Engineer: The target is an ATP-binding protein from Bacteroidales, possibly just one domain of it.

Target sequence: MEVDFVLNRPPYRVYIQSAFHMPTPEKEQQERRPLLSINDHFRKIVIVGDDIHRKEDELGVLTIGLLDFLTDKNLLEQG

Starting minibinder: SVFTRRGDRSIRETKRKLREIGSDDSRRLLEILERAERGDLTLEEVQEHAEFLREFIRARYGSRDPEDEKLIELGTFVIIALAIIEWELQ

Modelled complex:
């Protein structure tokens, strides 16, 4: 498996990449690629060091800032 | 488990970088990561370390000190591991 972390607790599974800096679209795509290669419907998250508005793309990959991730204690419980 | 094959490589690199820094802060992060890797943490310990890491990161966020930036990056990896372990132990 090519991602950093997998939380595997049925019925939930969450795939997580840690990408502290994504300063360019090329770097962002590089970090998202392993998640996109997973052909299932489970939650896919990229955590970045920047303080951004969390965003979810059309393929369901959530990109969330580190401080936002630290604050949202329910994030991993929602699949 | 919370760690994949890529995750194992990332753990080795994170430990190497923490050893290179060699500060009291980096040594504490290293110990936490090694215990997380071994599965040697109770839920209470995970929660205590996670709170420490949140404060650790918040205190340094936005710092222009290169060592602080490195410590935040490495600490980010550690706290993600702790968050997942916390969820699994509940």
């Amino acid at each position: 498996m090519e991602v950093d972390f997998v939380l595997n607790r049925p019925p939930y599974r969450v795939y997580i990449q840690s990408a502290f800096h994504m300063p360019t679209p090329e770097k962002e795509q590089q970090e998202r690629r392993p998640l996109l290669s997973i052909n299932d419907h489970f939650r896919k998250i990229v955590i970045v060091g920047d303080d951004i508005h969390r965003k979810e793309d059309e393929l369901g990959v959530l990109t969330i800032g580190l401080l936002d991730f630290l604050t949202d204690k329910n994030l991993l419980e929602q699949g | 488990s919370v760690f994949t094959r890529r995750g194992d490589r990332s753990i080795r690199e994170t430990k190497r970088k923490l050893r290179e820094i060699g500060s009291d802060d980096s040594r504490r992060l290293l110990e936490i990561l090694e215990r997380a890797e071994r599965g040697d943490l109770t839920l209470e310990e995970v929660q205590e370390h996670a709170e420490f890491l949140r404060e650790f990161i918040r205190a340094r966020y936005g710092s222009r000190d290169p060592e602080d930036e490195k410590l935040i990056e490495l600490g980010t990896f550690v706290i993600i591991a702790l968050a997942i372990i916390e969820w699994e132990l509940q």

Every structure and binding effect we discuss is computed, not measured.

The first round makes the binder mutation Y61F. What happens?

Analyst: Predicted affinity stays about level. Y61 sits in a binder loop, where it hydrogen-bonds to the backbone of the target's G49 and D51 and rests against L67. Phenylalanine lacks the hydroxyl and only grazes G49. Meanwhile, the binder's T4 gains a hydrogen bond to the target's D4 backbone and a contact with F5, which may compensate. The starting design remains the running best.

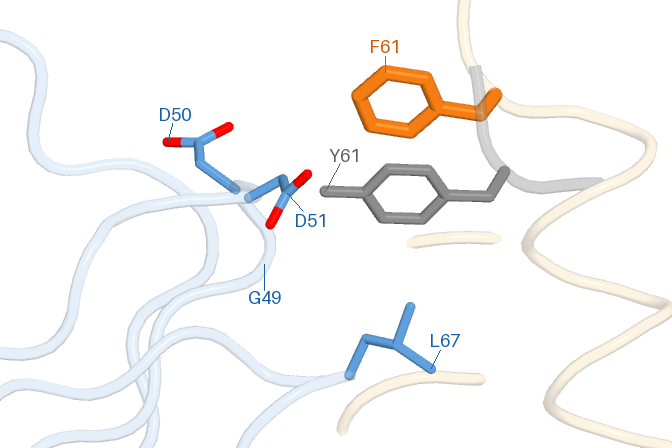
Y61F beside the target's G49, D50, D51 and L67, with the old side chain gray, the new one orange and target residues blue. The close-ups each come from a single predicted structure, whose polar contacts are dashed; the text goes by what most predictions agree on, which may be fewer bonds.

Engineer: What about Y61K, E73A and A81V together?

Analyst: They are expected to make little difference, so none is kept. K61 trades the tyrosine's contacts for a salt bridge with the target's D51. In binder helix 4, A73 still touches the target's F20, as the glutamate does, and V81 reaches the target's F5 more fully than alanine. The binder's S10 loses its hydrogen bond to the target's D4, while T4 gains one to that residue's backbone. These gains and losses may cancel.

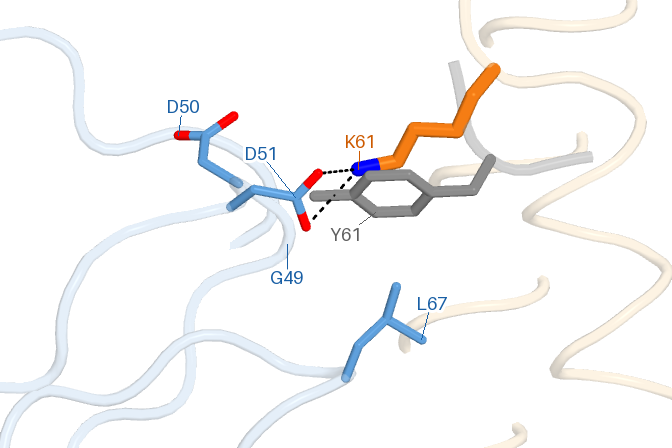
Y61K with the target's G49, D50, D51 and L67.

Engineer: How do F3Y, R6K and E73V fare?

Analyst: The combination is expected to hurt, and the binder can no longer be placed reliably on the target. In the running best, the binder's loop residue F3 leans on the target's F5, and E73 on F20. R6, in helix 1, forms salt bridges with the target's D4 and E31 and a hydrogen bond to the E2 backbone. Lysine keeps the charge but has a different shape. Without a trustworthy structure, though, no single mutation can be blamed.

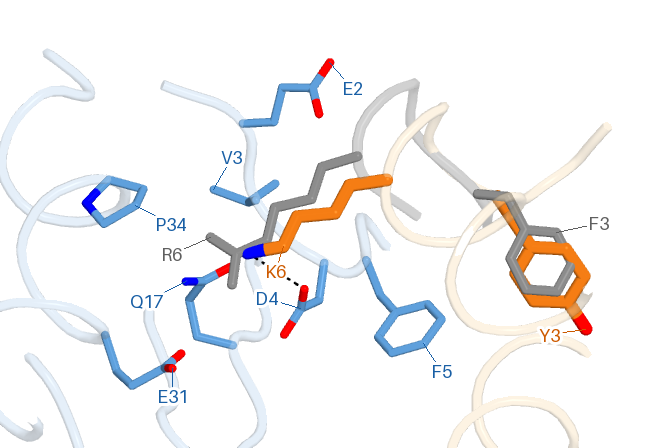
R6K and F3Y near the target's E2, V3, D4, F5 and E31.

Engineer: And A81F on its own?

Analyst: Predicted affinity hardly moves. The ring extends from binder helix 4 to the target's F5, which alanine only brushes, but the binder's V2 loses its backbone hydrogen bond with the target's V6. As with valine earlier, extra bulk here brings no evident net gain, and the running best stands.

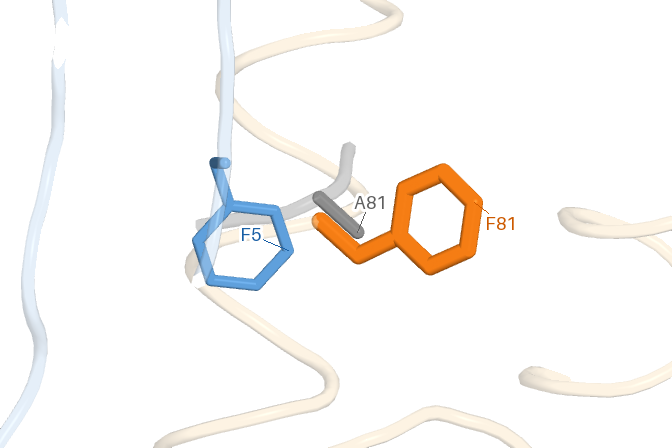
A81F next to the target's F5.

Engineer: The next round combines R6E, E73A and E88R.

Analyst: Predicted affinity decreases, and again no dependable binding arrangement emerges. R6E puts a negative charge where the binder's arginine pairs with the target's acidic D4 and E31, so repulsion is plausible. E88R also reverses a charge, at a helix 4 position that touches the target's L7. E73A has already appeared in a neutral combination, making it a weaker suspect, but this round cannot separate the three. All are dropped.

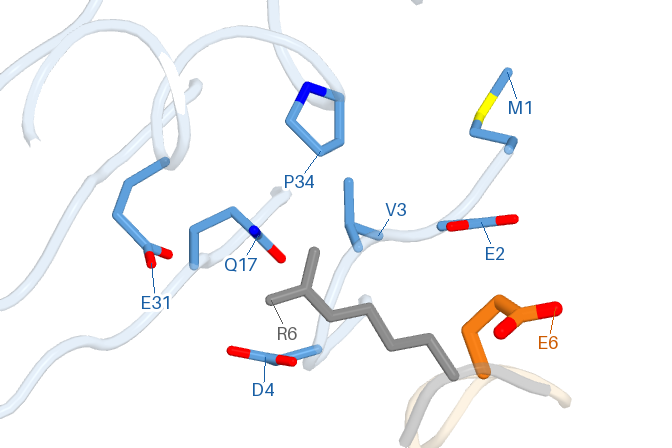
R6E among the target's E2, V3, D4 and E31.

Engineer: What comes of F77L, I80V and Q90P?

Analyst: This set is expected to hurt and is discarded. In binder helix 4, the smaller L77 keeps contact with the target's F5 and adds D4, while V80 still meets F5 and I47. Proline at the binder's tip loses Q90's backbone hydrogen bond with the target's R9. The whole binder settles differently, gaining salt bridges to the target's E2 and R9 but losing hydrogen bonds from its own V2, T4 and S10. The new charge pairs apparently fail to cover the losses.

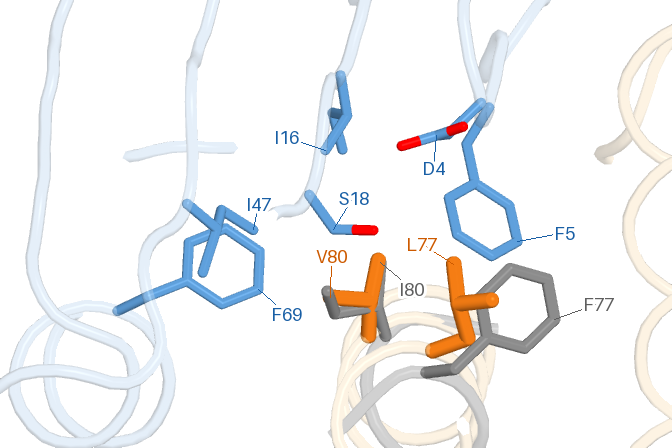
I80V and F77L with the target's D4, F5, I16, S18, I47 and F69.

Engineer: What does T4H do?

Analyst: It leaves predicted affinity essentially unchanged. In the binder's opening loop, T4 touches the target's M1, V3 and V6 and hydrogen-bonds to the V3 backbone. Histidine keeps only the V6 contact, and the binder's R6 loses its salt bridge to the target's D4. The running best stays.

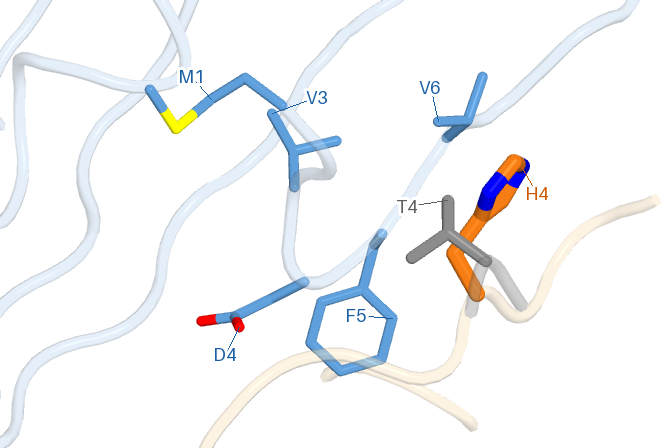
H4 replacing T4 (T4H) alongside the target's M1, V3, D4, F5 and V6.

Engineer: And T4I at the same position?

Analyst: It is expected neither to help nor to hurt much, so threonine stays. Isoleucine has no hydroxyl and just skims the target's F5 and V6. The binder's V2 loses its backbone hydrogen bond, and R6 exchanges packing against the target's E2 and V3 for V6. Both substitutions shed contacts at little cost, suggesting that this loop is a loose, adaptable part of the interface.

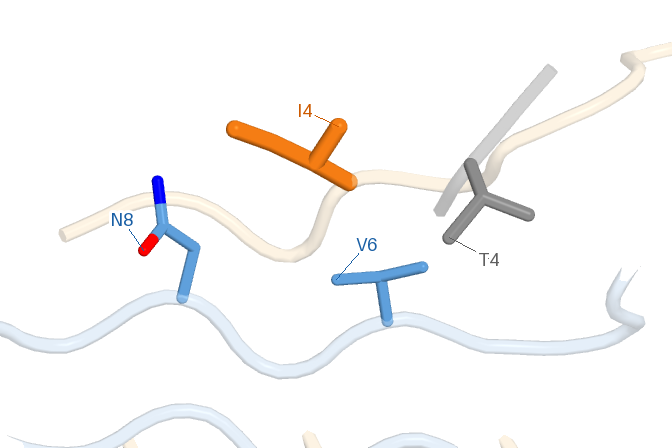
T4I near the target's V6 and N8, with the old binder superimposed on the new pose.

Engineer: How about R6H, Y61F and I84A?

Analyst: Together they increase predicted affinity, and all three enter the running best. H6 gives up the arginine's salt bridges and simply touches the target's E2. F61 lies against the target's D51 and L67 without the tyrosine's hydrogen bonds. In helix 4, A84 retains the target's L7 but lets go of F5 and I16. The binder's T4 gains hydrogen bonds to the target's D4 backbone and a contact with F5.

The mutated residues mostly lose contacts, so these do not readily explain the gain. Y61F alone is neutral, which points toward the other two or the combination. Evidently the R6 salt bridges are dispensable in this setting.

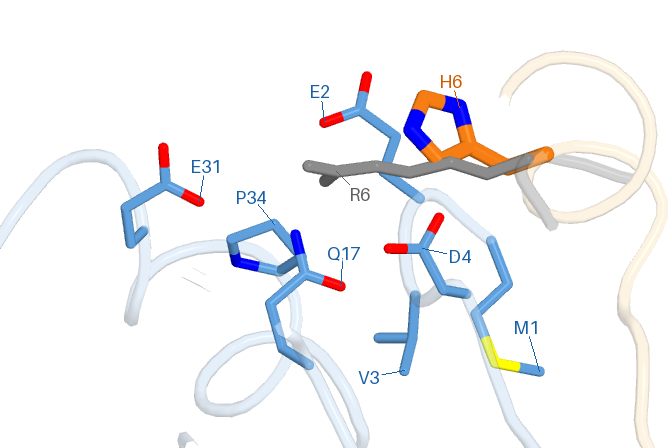
R6H with the target's E2, V3, D4 and E31.

Engineer: From that design, what is the effect of F77R?

Analyst: It is expected to help, and it joins the running best. On binder helix 4, F77 lies against the target's D4 and F5. Arginine keeps the F5 contact, reaches S18 and hydrogen-bonds to its backbone. A long, partly nonpolar side chain with a polar tip seems to suit this spot, where an aromatic ring borders exposed backbone and an acidic residue. The gain comes even though the binder's V2, F3 and T4 each lose an interaction.

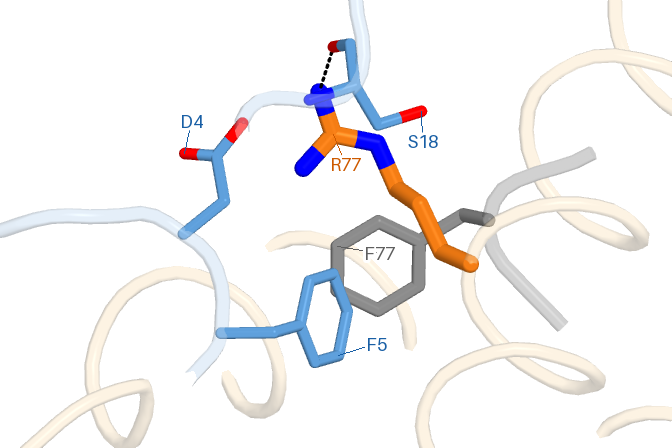
F77R beside the target's D4, F5 and S18.

Engineer: What about E88N?

Analyst: Predicted affinity decreases sharply, so E88 stays. In the running best, this glutamate near the end of helix 4 has no lasting contact with the target, and asparagine only brushes the target's N8 and R9. The binder's W87 loses the target's Q78 but gains a backbone hydrogen bond with R9. Those changes do not explain so large a drop. Glutamate might support the helix better than asparagine, or be attracted to the target's R9 from a distance, but both ideas are conjecture.

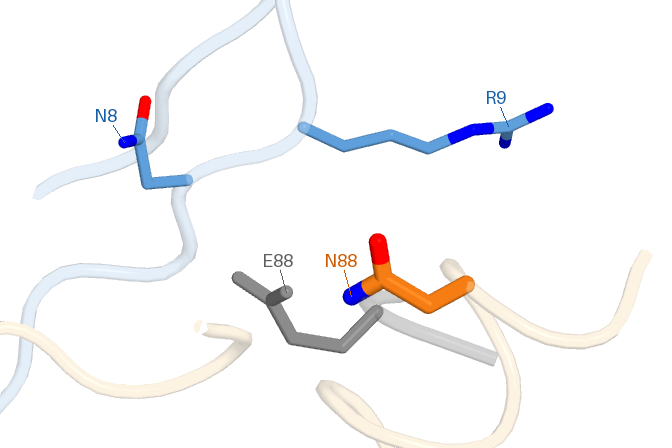
E88N near the target's N8 and R9.

Engineer: How does A83L turn out?

Analyst: No real change in affinity is predicted. Alanine in helix 4 makes only glancing contact with the target's L7 and L76, whereas leucine nestles against F69 and L76. There seems to be room for a larger hydrophobic group, but filling it brings no clear benefit, and A83 remains.

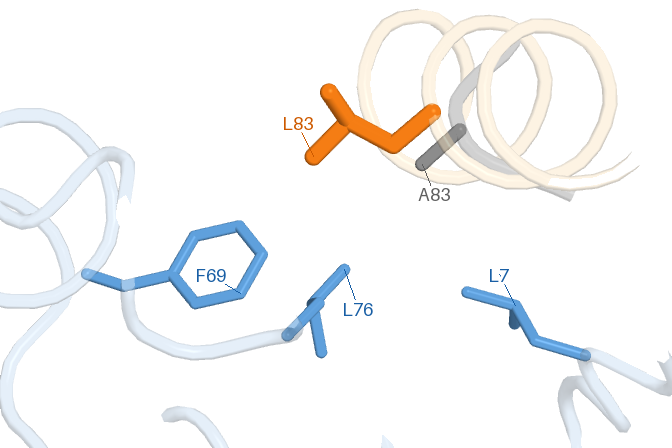
A83L among the target's L7, F69 and L76.

Engineer: And G7K?

Analyst: That mutation is expected to hurt and is not kept. G7, in binder helix 1, scarcely reaches the target's V3 and D4. Lysine lies against the target's F5, and the binder's W87 gains a backbone hydrogen bond with the target's R9. Added contacts do not account for a decline. One possibility is that lysine's charged tip finds no partner there.

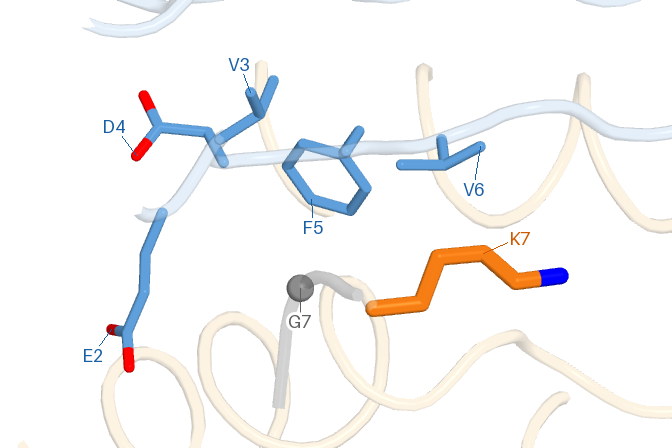
G7K along the target's E2, V3, D4, F5 and V6.

Engineer: What happens with G7Q, R58M and I79Y?

Analyst: Predicted affinity increases, and this becomes the running best. Like lysine, Q7 meets the target's F5, but it also touches V6 and hydrogen-bonds to its backbone. A neutral amide may fit that strand better than a charge. In helix 3, R58 only skims the target's L67, L70 and T71, while M58 sits against L67 and T71. In helix 4, Y79 keeps isoleucine's contact with the target's L70 and adds F69.

Methionine and tyrosine plausibly cover that largely hydrophobic target helix better, although the credit belongs to the trio as a whole.

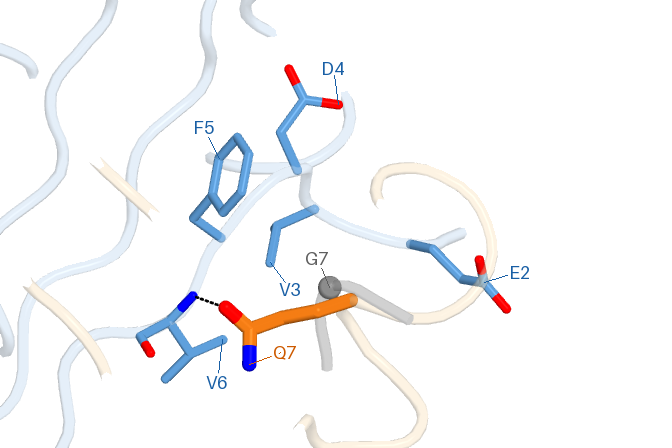
G7Q with the target's E2, V3, D4, F5 and V6.

Engineer: Does E73D alter anything?

Analyst: Predicted affinity holds roughly steady, and the running best keeps E73. The shorter aspartate still touches the target's F20, as alanine does in an earlier round. Elsewhere, the binder's R9 and S10 gain interactions with the target's E2 and D4, while W87 loses the target's R13. Side-chain length seems to matter little here.

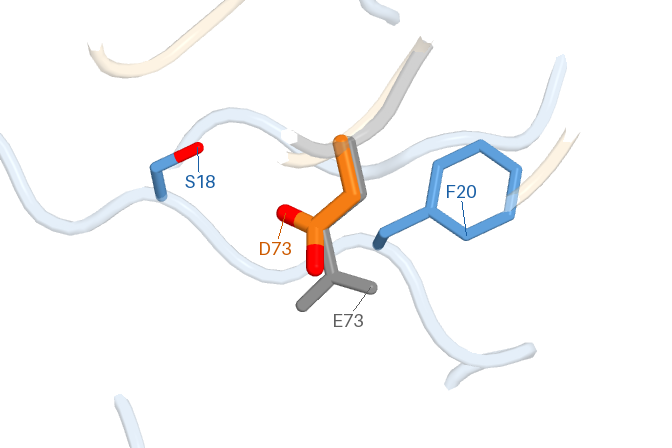
E73D beside the target's S18 and F20.

Engineer: And its neighbor, with I72T?

Analyst: It is expected to be about neutral. Threonine is branched like isoleucine, though smaller and more polar, and it preserves the contact with the target's F20. This part of helix 4 appears not to need a strongly hydrophobic residue. I72 stays.

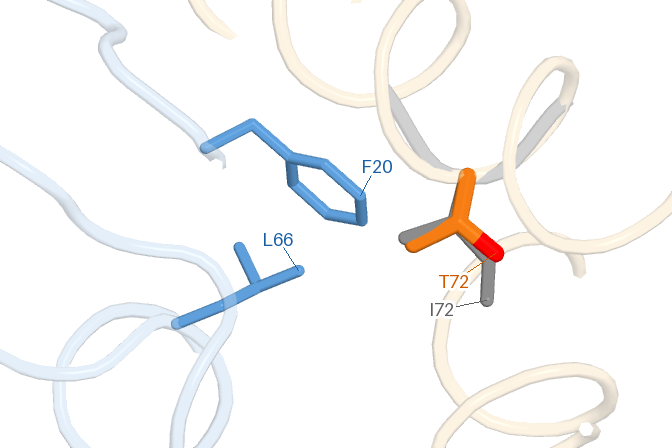
I72T near the target's F20 and L66.

Engineer: What do R77Q, W87F and L89R do?

Analyst: They are expected to hurt, so the running best is unchanged. By now the binder's R77 forms a salt bridge with the target's D4, besides its contacts with F5 and S18. Glutamine hydrogen-bonds to S18 but loses D4 and F5. The binder's W87 spreads across the target's L7, N8, R9, Y12, R13, V14, L76 and Q78. The smaller F87 misses R13 and L76, though it adds a backbone hydrogen bond with R9. Neither leucine nor arginine at 89 engages the target consistently. The losses at 77 and 87 are the likelier causes, but neither is isolated.

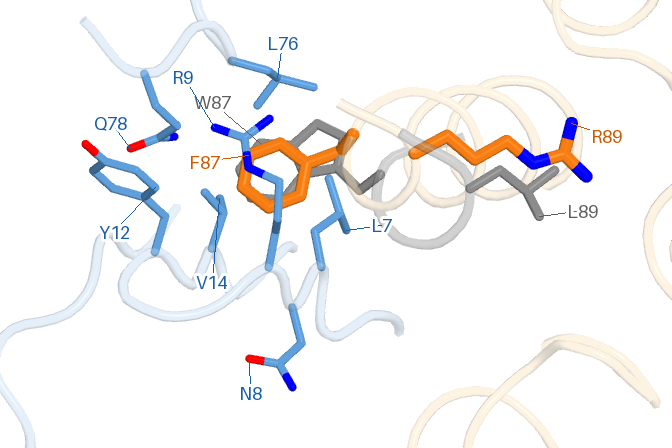
W87F and L89R with the target's L7, N8, R9, Y12, V14, L76 and Q78.

Engineer: Which design is best overall?

Analyst: The one carrying R6H, G7Q, R58M, Y61F, F77R, I79Y and I84A. Its predicted affinity is far higher than the starting design's, and its interface is modelled with confidence.

Final sequence: SVFTRHQDRSIRETKRKLREIGSDDSRRLLEILERAERGDLTLEEVQEHAEFLREFIMARFGSRDPEDEKLIELGTRVYIALAAIEWELQ

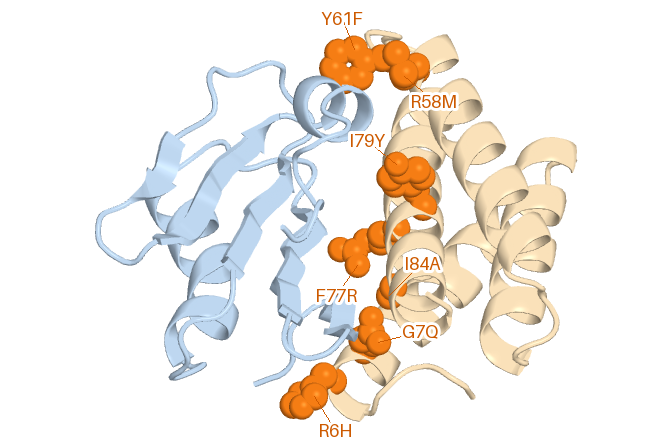
The final complex, with the target pale blue, the binder pale orange and side chains that differ from the start shown as orange spheres.

Engineer: So what does this target want from a binder?

Analyst: The predictions favor a largely nonpolar face with well-placed polar groups. Binder helix 4 carries much of it: I80 against the target's F5, I16, I47 and F69, a small A84 by L7, and a broad aromatic W87 between L7, Y12, V14 and L76. The binder's I57, M58, F61, T76 and Y79 cover the target's helix from L66 to T71.

The best-supported single choice is arginine at binder position 77, which combines packing, a backbone hydrogen bond and, in the final design, a salt bridge to the target's D4. At binder position 7, the favored design uses a neutral glutamine that bonds to the target's V6 backbone.

Binder positions 4, 72 and 73 tolerate some variation, and extra bulk at 81 or 83 earns little. The predictions argue against lysine at 7 and especially asparagine at 88. More tentatively, since these appear only in combinations, they discourage lysine or glutamate at 6 and smaller side chains at 77, 80 and 87.